A worked study of a designed minibinder against an FlhC family transcriptional regulator

Target, an FlhC family transcriptional regulator from Burkholderiaceae (possibly one domain of it): MREIALAEHLIRLGARLQLLEAETHLSRDRLIKLYKEVKGVSPPRGMLPFSPDWFMNARPNIHSSLFHSIYRHVGAHIAANEERSTLRSLMKSYELYLETVTMHGEEPVLSFTRAWTLPRFFDSGVLTLNACACCGGRFIAHADAQQTGFVCGLCKTA
Starting binder, a minibinder of 79 residues: NKIKKIIKILKSFKKDEDKAIKELEEFIKKGELSKEEEFIFFIRFNSSNLSYYKLKKFISKISKYFSKDFIKRLIFFFN

Predicted structure:
Amino acid sequence: MREIALAEHLIRLGARLQLLEAETHLSRDRLIKLYKEVKGVSPPRGMLPFSPDWFMNARPNIHSSLFHSIYRHVGAHIAANEERSTLRSLMKSYELYLETVTMHGEEPVLSFTRAWTLPRFFDSGVLTLNACACCGGRFIAHADAQQTGFVCGLCKTA
Amino acid sequence: NKIKKIIKILKSFKKDEDKAIKELEEFIKKGELSKEEEFIFFIRFNSSNLSYYKLKKFISKISKYFSKDFIKRLIFFFN
Repeated sequence: MREIALAEHLIRLGARLQLLEAETHLSRDRLIKLYKEVKGVSPPRGMLPFSPDWFMNARPNIHSSLFHSIYRHVGAHIAANEERSTLRSLMKSYELYLETVTMHGEEPVLSFTRAWTLPRFFDSGVLTLNACACCGGRFIAHADAQQTGFVCGLCKTA
Repeated sequence: NKIKKIIKILKSFKKDEDKAIKELEEFIKKGELSKEEEFIFFIRFNSSNLSYYKLKKFISKISKYFSKDFIKRLIFFFN
């Protein structure tokens, strides 16, 4: 019963078909039909490249680091033993991210599907939070051995 | 460059809180903050390792210069 409502919510957030297949128990055919009912068009075809390097570009770095801080805060609030607690945290965090950037007149740069990939990059150790050499703020960075000289997206735009 | 000035003011906060607050007040008094400037402040506060106590003290002195929604959102992320 709740599976369709979850998929509808994910679709409204802009989730791609690959995400919907990974996070729901609905068949591909049912997801395509539901996507069409909600969005009025068929789901986009093809896969987007989700390189961790994308998060190093100036505006992506700012927006993804903001999302990540929201996600960590929300995760502390949601009980870990709840069904789909990770997905629900991502969904709530993304809604808060959208509200925050639009409140400031900013266009969102981070899609929900890209936000959904971030926990895996942190869990695998590919990405980490690091202190910016210019401003001291903690932003998303590669977890490589060169920790000095990291410049965050905000300072790159200054 | 307003962005560089905002970053510089907030960078000094850990070293001298009272000085940073005074510099921020003088910056804000010169004119109303644009939405871009508010976003920069929000990003820098959100990326800092400030304690809840230090943030609360700072907010109490600057809250009148920011929108109510800005202050509510900032406090939410530190609680």

The site on the target has two parts. One is a helical surface that includes Ile62, Leu66, Ile70, His73, Leu96, Glu99, Thr100 and His104. The other is a cysteine-rich region, with a strand around Gly137 to Phe139 and a stretch around Leu154 to Ala158. In the starting complex, the binder's helix 1 lies against the cysteine-rich region, helix 3 spans both parts, and helix 5 sits on the helical surface near target His73 and Glu99. Everything here, structures and effects alike, comes from computed models judged at the binding interface, not from experiments. Each variant is compared with the reference, meaning the best design so far, which at first is the starting binder.

What does p.Asn49Gln do, in the loop after helix 3?
Prediction: the edit is predicted to leave binding about unchanged, and the reference stays. Asn49 only grazes target Arg138, whereas Gln49 rests against it more fully. Binder Arg44 loses its contact with target Leu154. Glutamine is one carbon longer but equally polar, which probably explains why so little changes.

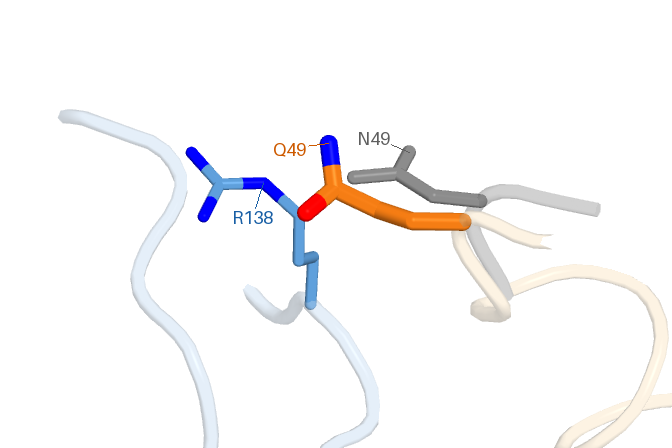
Close-up of p.Asn49Gln beside target Arg138, with the old side chain in gray, the new one in orange and the target in blue. Dashes in these pictures mark polar contacts in a single prediction; the text goes by what most predictions agree on, which may be fewer bonds.

What follows from p.Phe70Leu/p.Arg73Thr/p.Phe76Tyr, all on helix 5?
Prediction: the variant is predicted to weaken binding greatly, so the reference is kept. Arg73 had a salt bridge with target Glu99, a hydrogen bond to Thr100 and another to the backbone of Leu96. Thr73 merely brushes Thr100 and Met103. Leu70 loses most of the contact with target His104, and Tyr76 keeps Leu96 but not His73. Threonine has no charge to offer Glu99, a likely part of the loss, though the three edits cannot be separated.

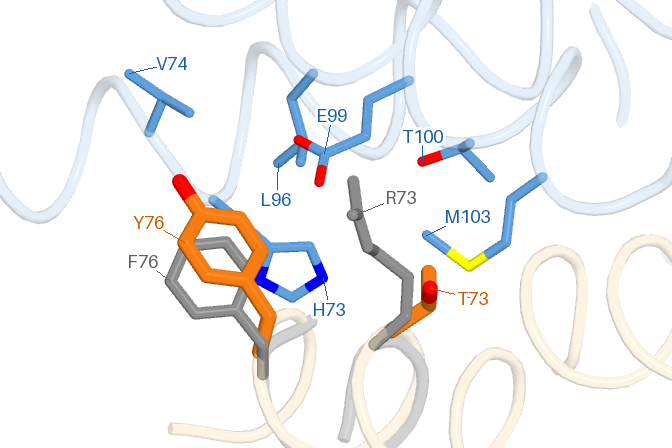
Close-up of p.Phe76Tyr and p.Arg73Thr, with target His73, Val74, Leu96, Glu99, Thr100 and Met103.

What happens with p.Asn1Asp/p.Ser47Thr/p.Phe77Met, at the start of the chain, on helix 3 and on helix 5?
Prediction: this variant is predicted to bind about as well as the reference, which remains in place. Asp1 gives up a marginal touch on target Ala158. Thr47 keeps everything Ser47 had: contact with Gly137 and Phe139, and a backbone pairing with Arg138. Met77 still covers target Ile70 and adds Ser69, but the backbone hydrogen bond to His73 is gone. Methionine, like phenylalanine, is greasy, which may be enough here.

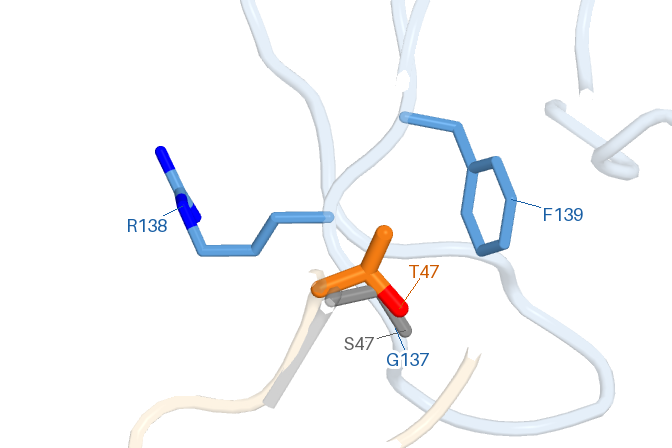
Close-up of p.Ser47Thr against target Gly137, Arg138 and Phe139.

What is the effect of p.Phe39Ile/p.Ser47Leu/p.Arg73Phe, two edits on helix 3 and one on helix 5?
Prediction: together they are predicted to weaken binding by a large margin, and they are not carried forward. In the reference, Phe39 fills a spot among target Ile62, Val101, His104 and Glu106, Ser47 lies along the Gly137 to Phe139 strand, and Arg73 pairs with Glu99. The model cannot place the variant reliably, so the new contacts are unknown. Phenylalanine at 73 lacks the charge that meets Glu99, one plausible cause among three edits.

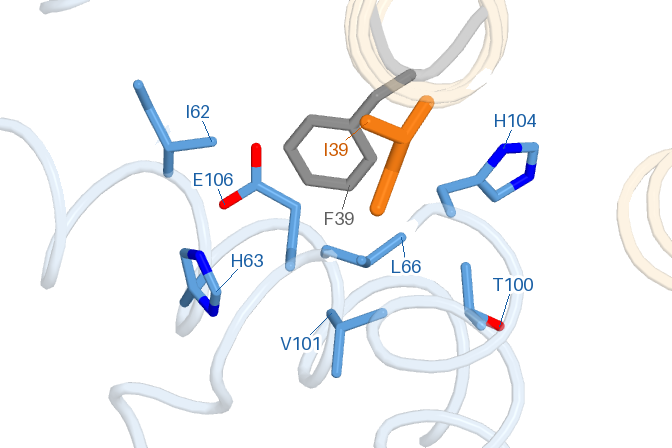
Close-up of p.Phe39Ile, with target Ile62, His63, Leu66, Thr100, Val101, His104 and Glu106.

How does p.Phe39Leu/p.Phe42Tyr/p.Phe76Tyr fare, with two edits on helix 3 and one on helix 5?
Prediction: binding is predicted to weaken greatly, and the reference holds. All three phenylalanines touch the target's helical surface: Phe39 as described above, Phe42 on Leu66, Thr100 and His104, and Phe76 on His73 and Leu96. No trustworthy placement emerges for the variant. Leucine is smaller than phenylalanine and not aromatic, so position 39 may contribute, but no single edit can be blamed.

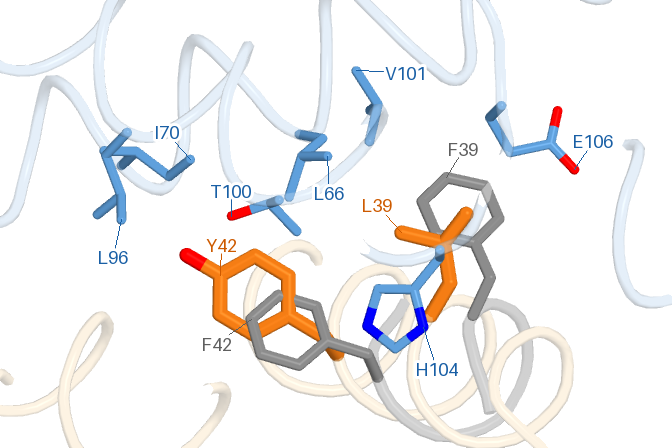
Close-up of p.Phe39Leu and p.Phe42Tyr, with target Leu66, Ile70, Leu96, Thr100, Val101, His104 and Glu106.

Can helix 3 take p.Lys35Leu?
Prediction: this lone edit is predicted to weaken binding greatly, so Lys35 stays. Lys35 lies against target His104, its only listed contact. With Leu35 the model no longer settles on a dependable complex. The loss of a positive charge may matter, but one modest contact does not explain so large a drop.

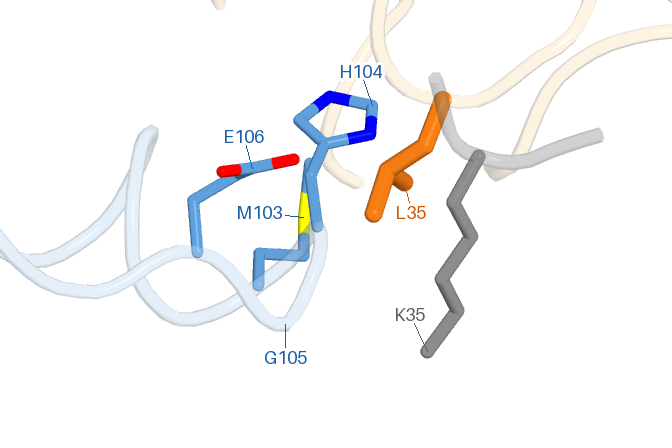
Close-up of p.Lys35Leu near target Met103, His104, Gly105 and Glu106.

What comes of p.Ile7Leu/p.Phe39Met/p.Ser47Pro, on helix 1 and twice on helix 3?
Prediction: the variant is predicted to weaken binding severely, and the reference is unchanged. Ile7 touches target Cys135, Leu154 and Cys155; Phe39 and Ser47 have the roles already described. The new complex cannot be modelled with confidence. Proline has no backbone NH and tends to disrupt helices, so it could disturb helix 3 near the backbone pairing with Arg138, though the other edits may share the blame.

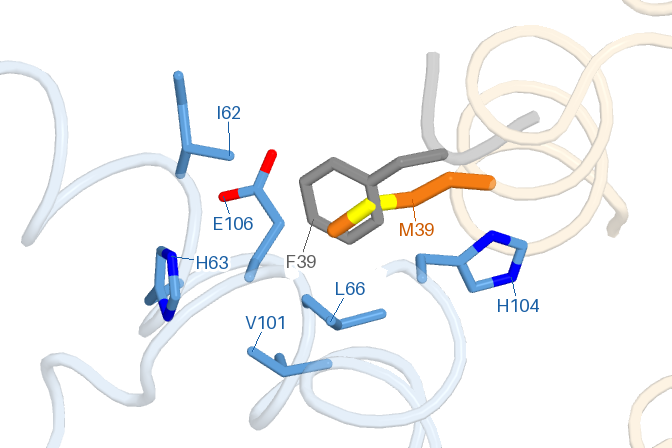
Close-up of p.Phe39Met, with target Ile62, His63, Leu66, Val101, His104 and Glu106.

What does p.Glu38Leu do, also on helix 3?
Prediction: it is predicted to weaken binding greatly, and it is set aside. Yet Glu38 only grazes target His104, and Leu38 does just the same. No other listed contact changes. The contacts therefore leave this result unexplained, and it is a reminder that a residue at the margin of an interface can still matter to the prediction.

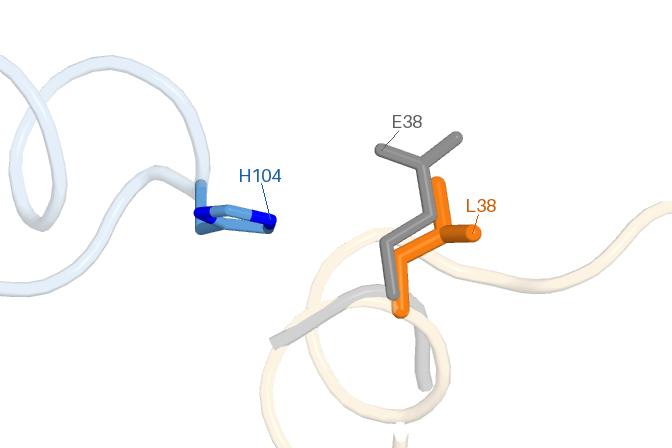
Close-up of p.Glu38Leu beside target His104.

What if p.Lys35Leu/p.Ser47Leu/p.Arg73Phe are combined, on helices 3 and 5?
Prediction: the combination is predicted to weaken binding by a wide margin, leaving the reference as it was. The contacts at stake are Lys35 on target His104, Ser47 on the strand and Arg73 on Glu99, and the new side chains have no reliable placement. p.Lys35Leu alone already gave a large predicted loss, so it could account for much of this one; what the other two add is unknown.

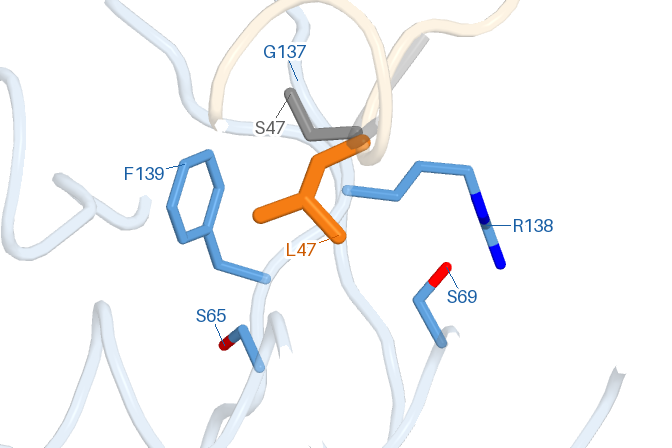
Close-up of p.Ser47Leu, with target Ser65, Ser69, Gly137, Arg138 and Phe139.

How does p.Phe39Tyr/p.Phe70His/p.Phe76His change things, on helix 3 and twice on helix 5?
Prediction: binding is predicted to weaken greatly, and none of these edits is kept. Phe70 rests on target His104, Phe76 on His73 and Leu96, and Phe39 on its group of four residues. The variant's own placement is not dependable. Histidine is smaller and more polar than phenylalanine, which may cost greasy contact on helix 5, but the edits are not isolated.

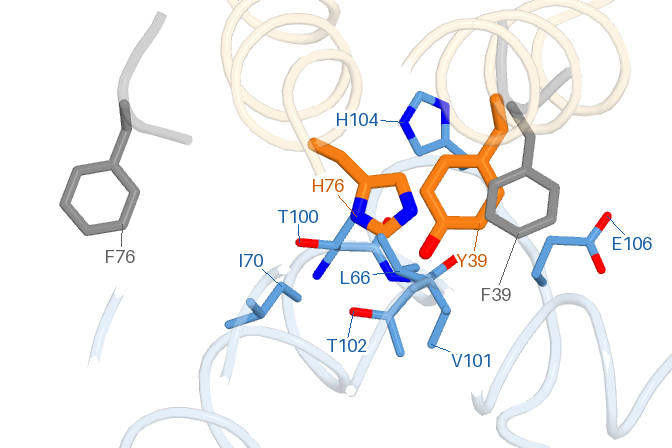
Close-up of p.Phe39Tyr and p.Phe76His, laid onto the earlier design's pose, with target Leu66, Ile70, Thr100, Val101, Thr102, His104 and Glu106.

Does helix 1 accept p.Ile7Tyr?
Prediction: yes, in that binding is predicted to stay about level; the reference does not change. Tyr7 keeps target Leu154, trades Cys135 and Cys155 for Ala158, and gains a hydrogen bond to Thr157. Nearby, Lys14 picks up a hydrogen bond to the backbone of Ala133 and contact with Gly136, while Ile3 and Lys4 lose Ala158 and Lys11 loses its hydrogen bond to the backbone of Cys134. Gains and losses seem to balance.

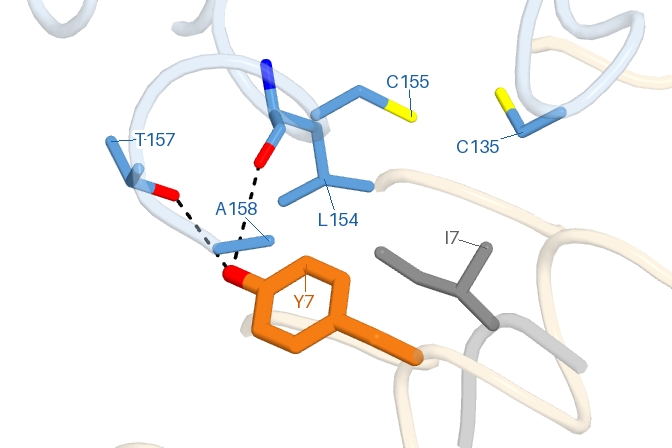
Close-up of p.Ile7Tyr, with target Cys135, Leu154, Cys155, Thr157 and Ala158.

What does p.Arg73His do on its own, on helix 5?
Prediction: it is predicted to weaken binding clearly, though not as drastically as the variants with large losses. Arg73 therefore remains. His73 still touches target Glu99 and reaches Met103, but the salt bridge and the hydrogen bonds to Thr100 and the backbone of Leu96 disappear. Histidine is shorter and often uncharged, so it is probably a poorer partner for the acidic Glu99.

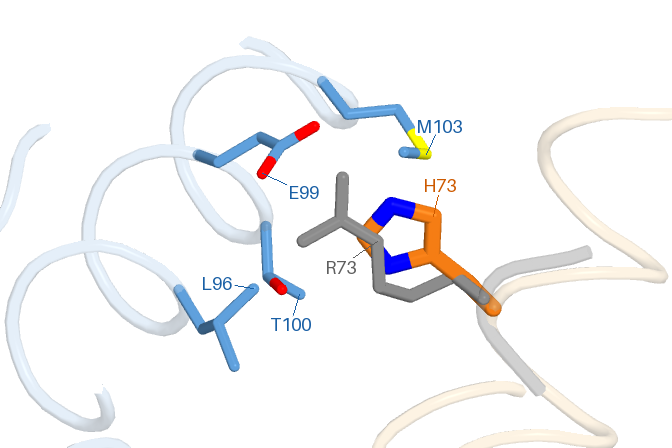
Close-up of p.Arg73His, with target Leu96, Glu99, Thr100 and Met103.

And p.Ser47Thr alone, on helix 3?
Prediction: the edit is predicted to leave binding essentially the same, so the reference stands. Thr47 retains the backbone pairing with target Arg138 and the contact with Phe139, losing only Gly137. Elsewhere Phe77 gains His73 and Leu96, while Phe70 loses His104 and Ile7 loses Leu154. Serine and threonine are both small and carry a hydroxyl, which fits the even result.

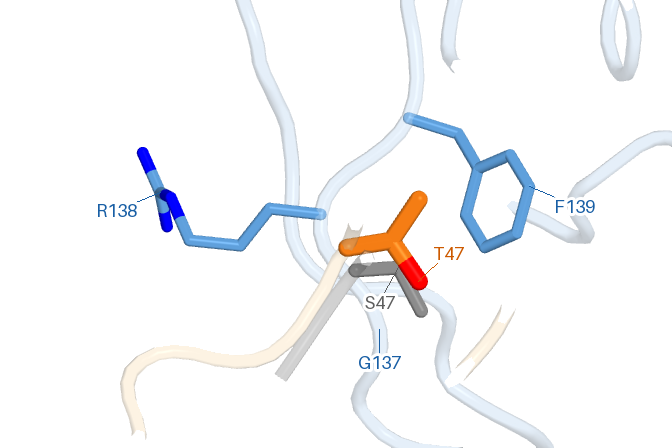
Close-up of p.Ser47Thr by itself, with target Gly137, Arg138 and Phe139.

What happens with p.Arg44Trp, on helix 3 facing the cysteine-rich region?
Prediction: the edit is predicted to strengthen binding, and this variant becomes the reference. Arg44 had a hydrogen bond to the backbone of target Cys135 and lay on Cys135 and Leu154. Trp44 gives up the hydrogen bond but keeps both contacts. On helix 1, Phe13 now reaches Cys135, Lys14 reaches Ala133 and Lys11 reaches Cys155, while Ile3 loses Ala158. A large aromatic side chain probably suits this largely greasy patch better than a charged one.

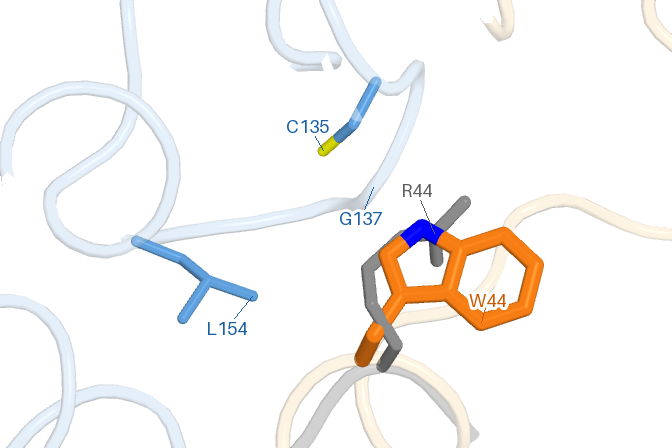
Close-up of p.Arg44Trp, with target Cys135, Gly137 and Leu154.

Starting from the Trp44 design, what do p.Lys11Arg/p.Ser47Asn/p.Phe77Leu do, on helices 1, 3 and 5?
Prediction: together they are predicted to strengthen binding further, and all three are carried forward. Arg11 keeps target Cys134 and Cys155 and adds a hydrogen bond to the backbone of Cys155. Asn47 keeps the backbone pairing with Arg138 and adds a side-chain hydrogen bond to that residue's backbone. Leu77 covers Ile70 and now His73. The added polar contacts may help, but the share of each edit is unknown.

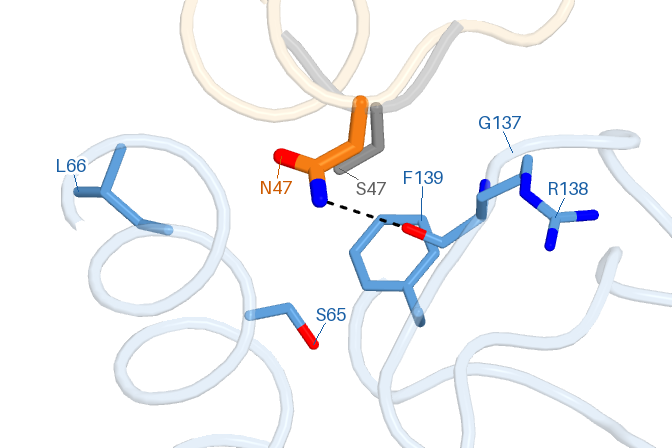
Close-up of p.Ser47Asn, with target Ser65, Leu66, Gly137, Arg138 and Phe139.

With those edits in place, what does p.Leu10Ala do on helix 1?
Prediction: it is predicted to weaken binding greatly, so Leu10 is retained. Leu10 only brushes target Cys134, Cys135, Leu154 and Cys155; Ala10 brushes Cys135 alone. Its neighbors suffer too: Phe13 loses Cys135, and Lys14 loses Ala133 and its backbone pairing with Cys134. Alanine is much smaller, and the missing bulk may leave helix 1 less well seated.

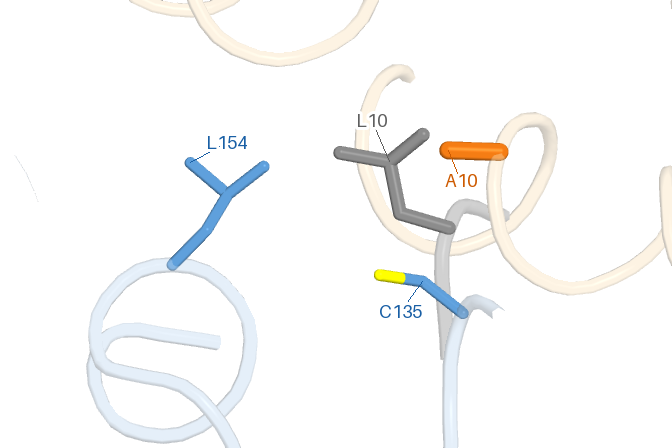
Close-up of p.Leu10Ala, with target Cys135 and Leu154.

What is the result of p.Ile43Val/p.Phe70Tyr/p.Phe76Tyr, on helix 3 and twice on helix 5?
Prediction: the variant is predicted to bind about as well as the reference, which is retained. Val43 keeps target Ile62, Phe139 and Leu154 but loses Leu66, which binder Phe39 and Asn46 now touch. Tyr70 stays on His104, and Tyr76 stays on His73 with an added backbone hydrogen bond. Arg73 loses its hydrogen bond to Thr100. These swaps preserve greasy or aromatic character, a likely reason for the small effect.

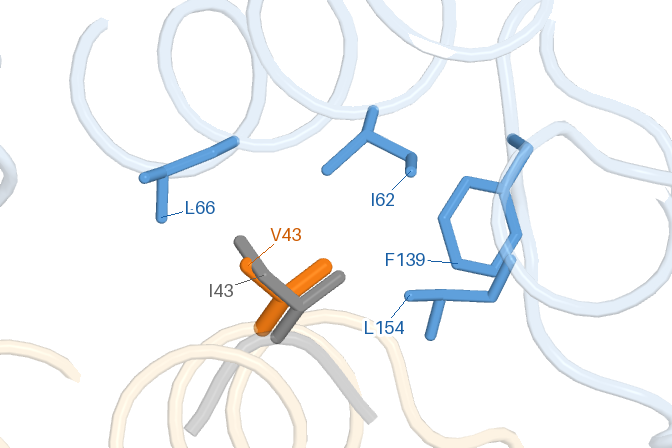
Close-up of p.Ile43Val, with target Ile62, Leu66, Phe139 and Leu154.

The best design overall carries p.Lys11Arg/p.Arg44Trp/p.Ser47Asn/p.Phe77Leu, and its binding is predicted to be far stronger than that of the starting binder.
Best design: NKIKKIIKILRSFKKDEDKAIKELEEFIKKGELSKEEEFIFFIWFNNSNLSYYKLKKFISKISKYFSKDFIKRLIFLFN

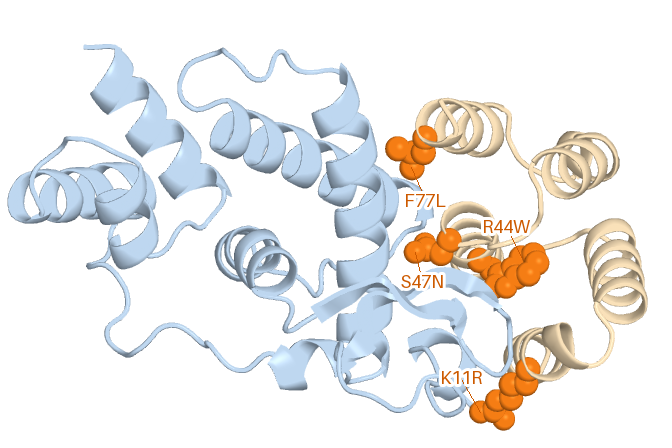
The whole final complex, with the target in pale blue, the binder in pale orange and the side chains that differ from the start as orange spheres.

What, then, does this target want from a binder? Against the cysteine-rich region, the predictions favor a large aromatic at 44, the clearest single gain, and a full-sized greasy side chain at 10. Position 7 accepts isoleucine or tyrosine. Arginine at 11 and asparagine at 47, each with a hydrogen bond to the target's backbone, belong to the best design, but their separate worth is untested. Threonine at 47 is neutral, while leucine and proline there appear only in variants that fail in the models.

On the helical surface, the predictions favor a positively charged arginine at 73, facing target Glu99; every replacement tried comes with a predicted loss, and histidine shows this alone. Phenylalanine at 39 is the safest choice, since each variant that changes it is predicted to be much weaker, though never with that edit isolated. Tyrosine is tolerated at 70 and 76 together in the best design's background, although p.Phe76Tyr also occurs in two variants with large losses. Position 77 accepts leucine or methionine within combinations, and 43 accepts valine.

The edits to avoid most firmly are leucine at 35 or 38 and alanine at 10, because each alone brings a large predicted loss. For 35 and 38 the contacts do not fully say why, so those two are better remembered as warnings than as explained rules.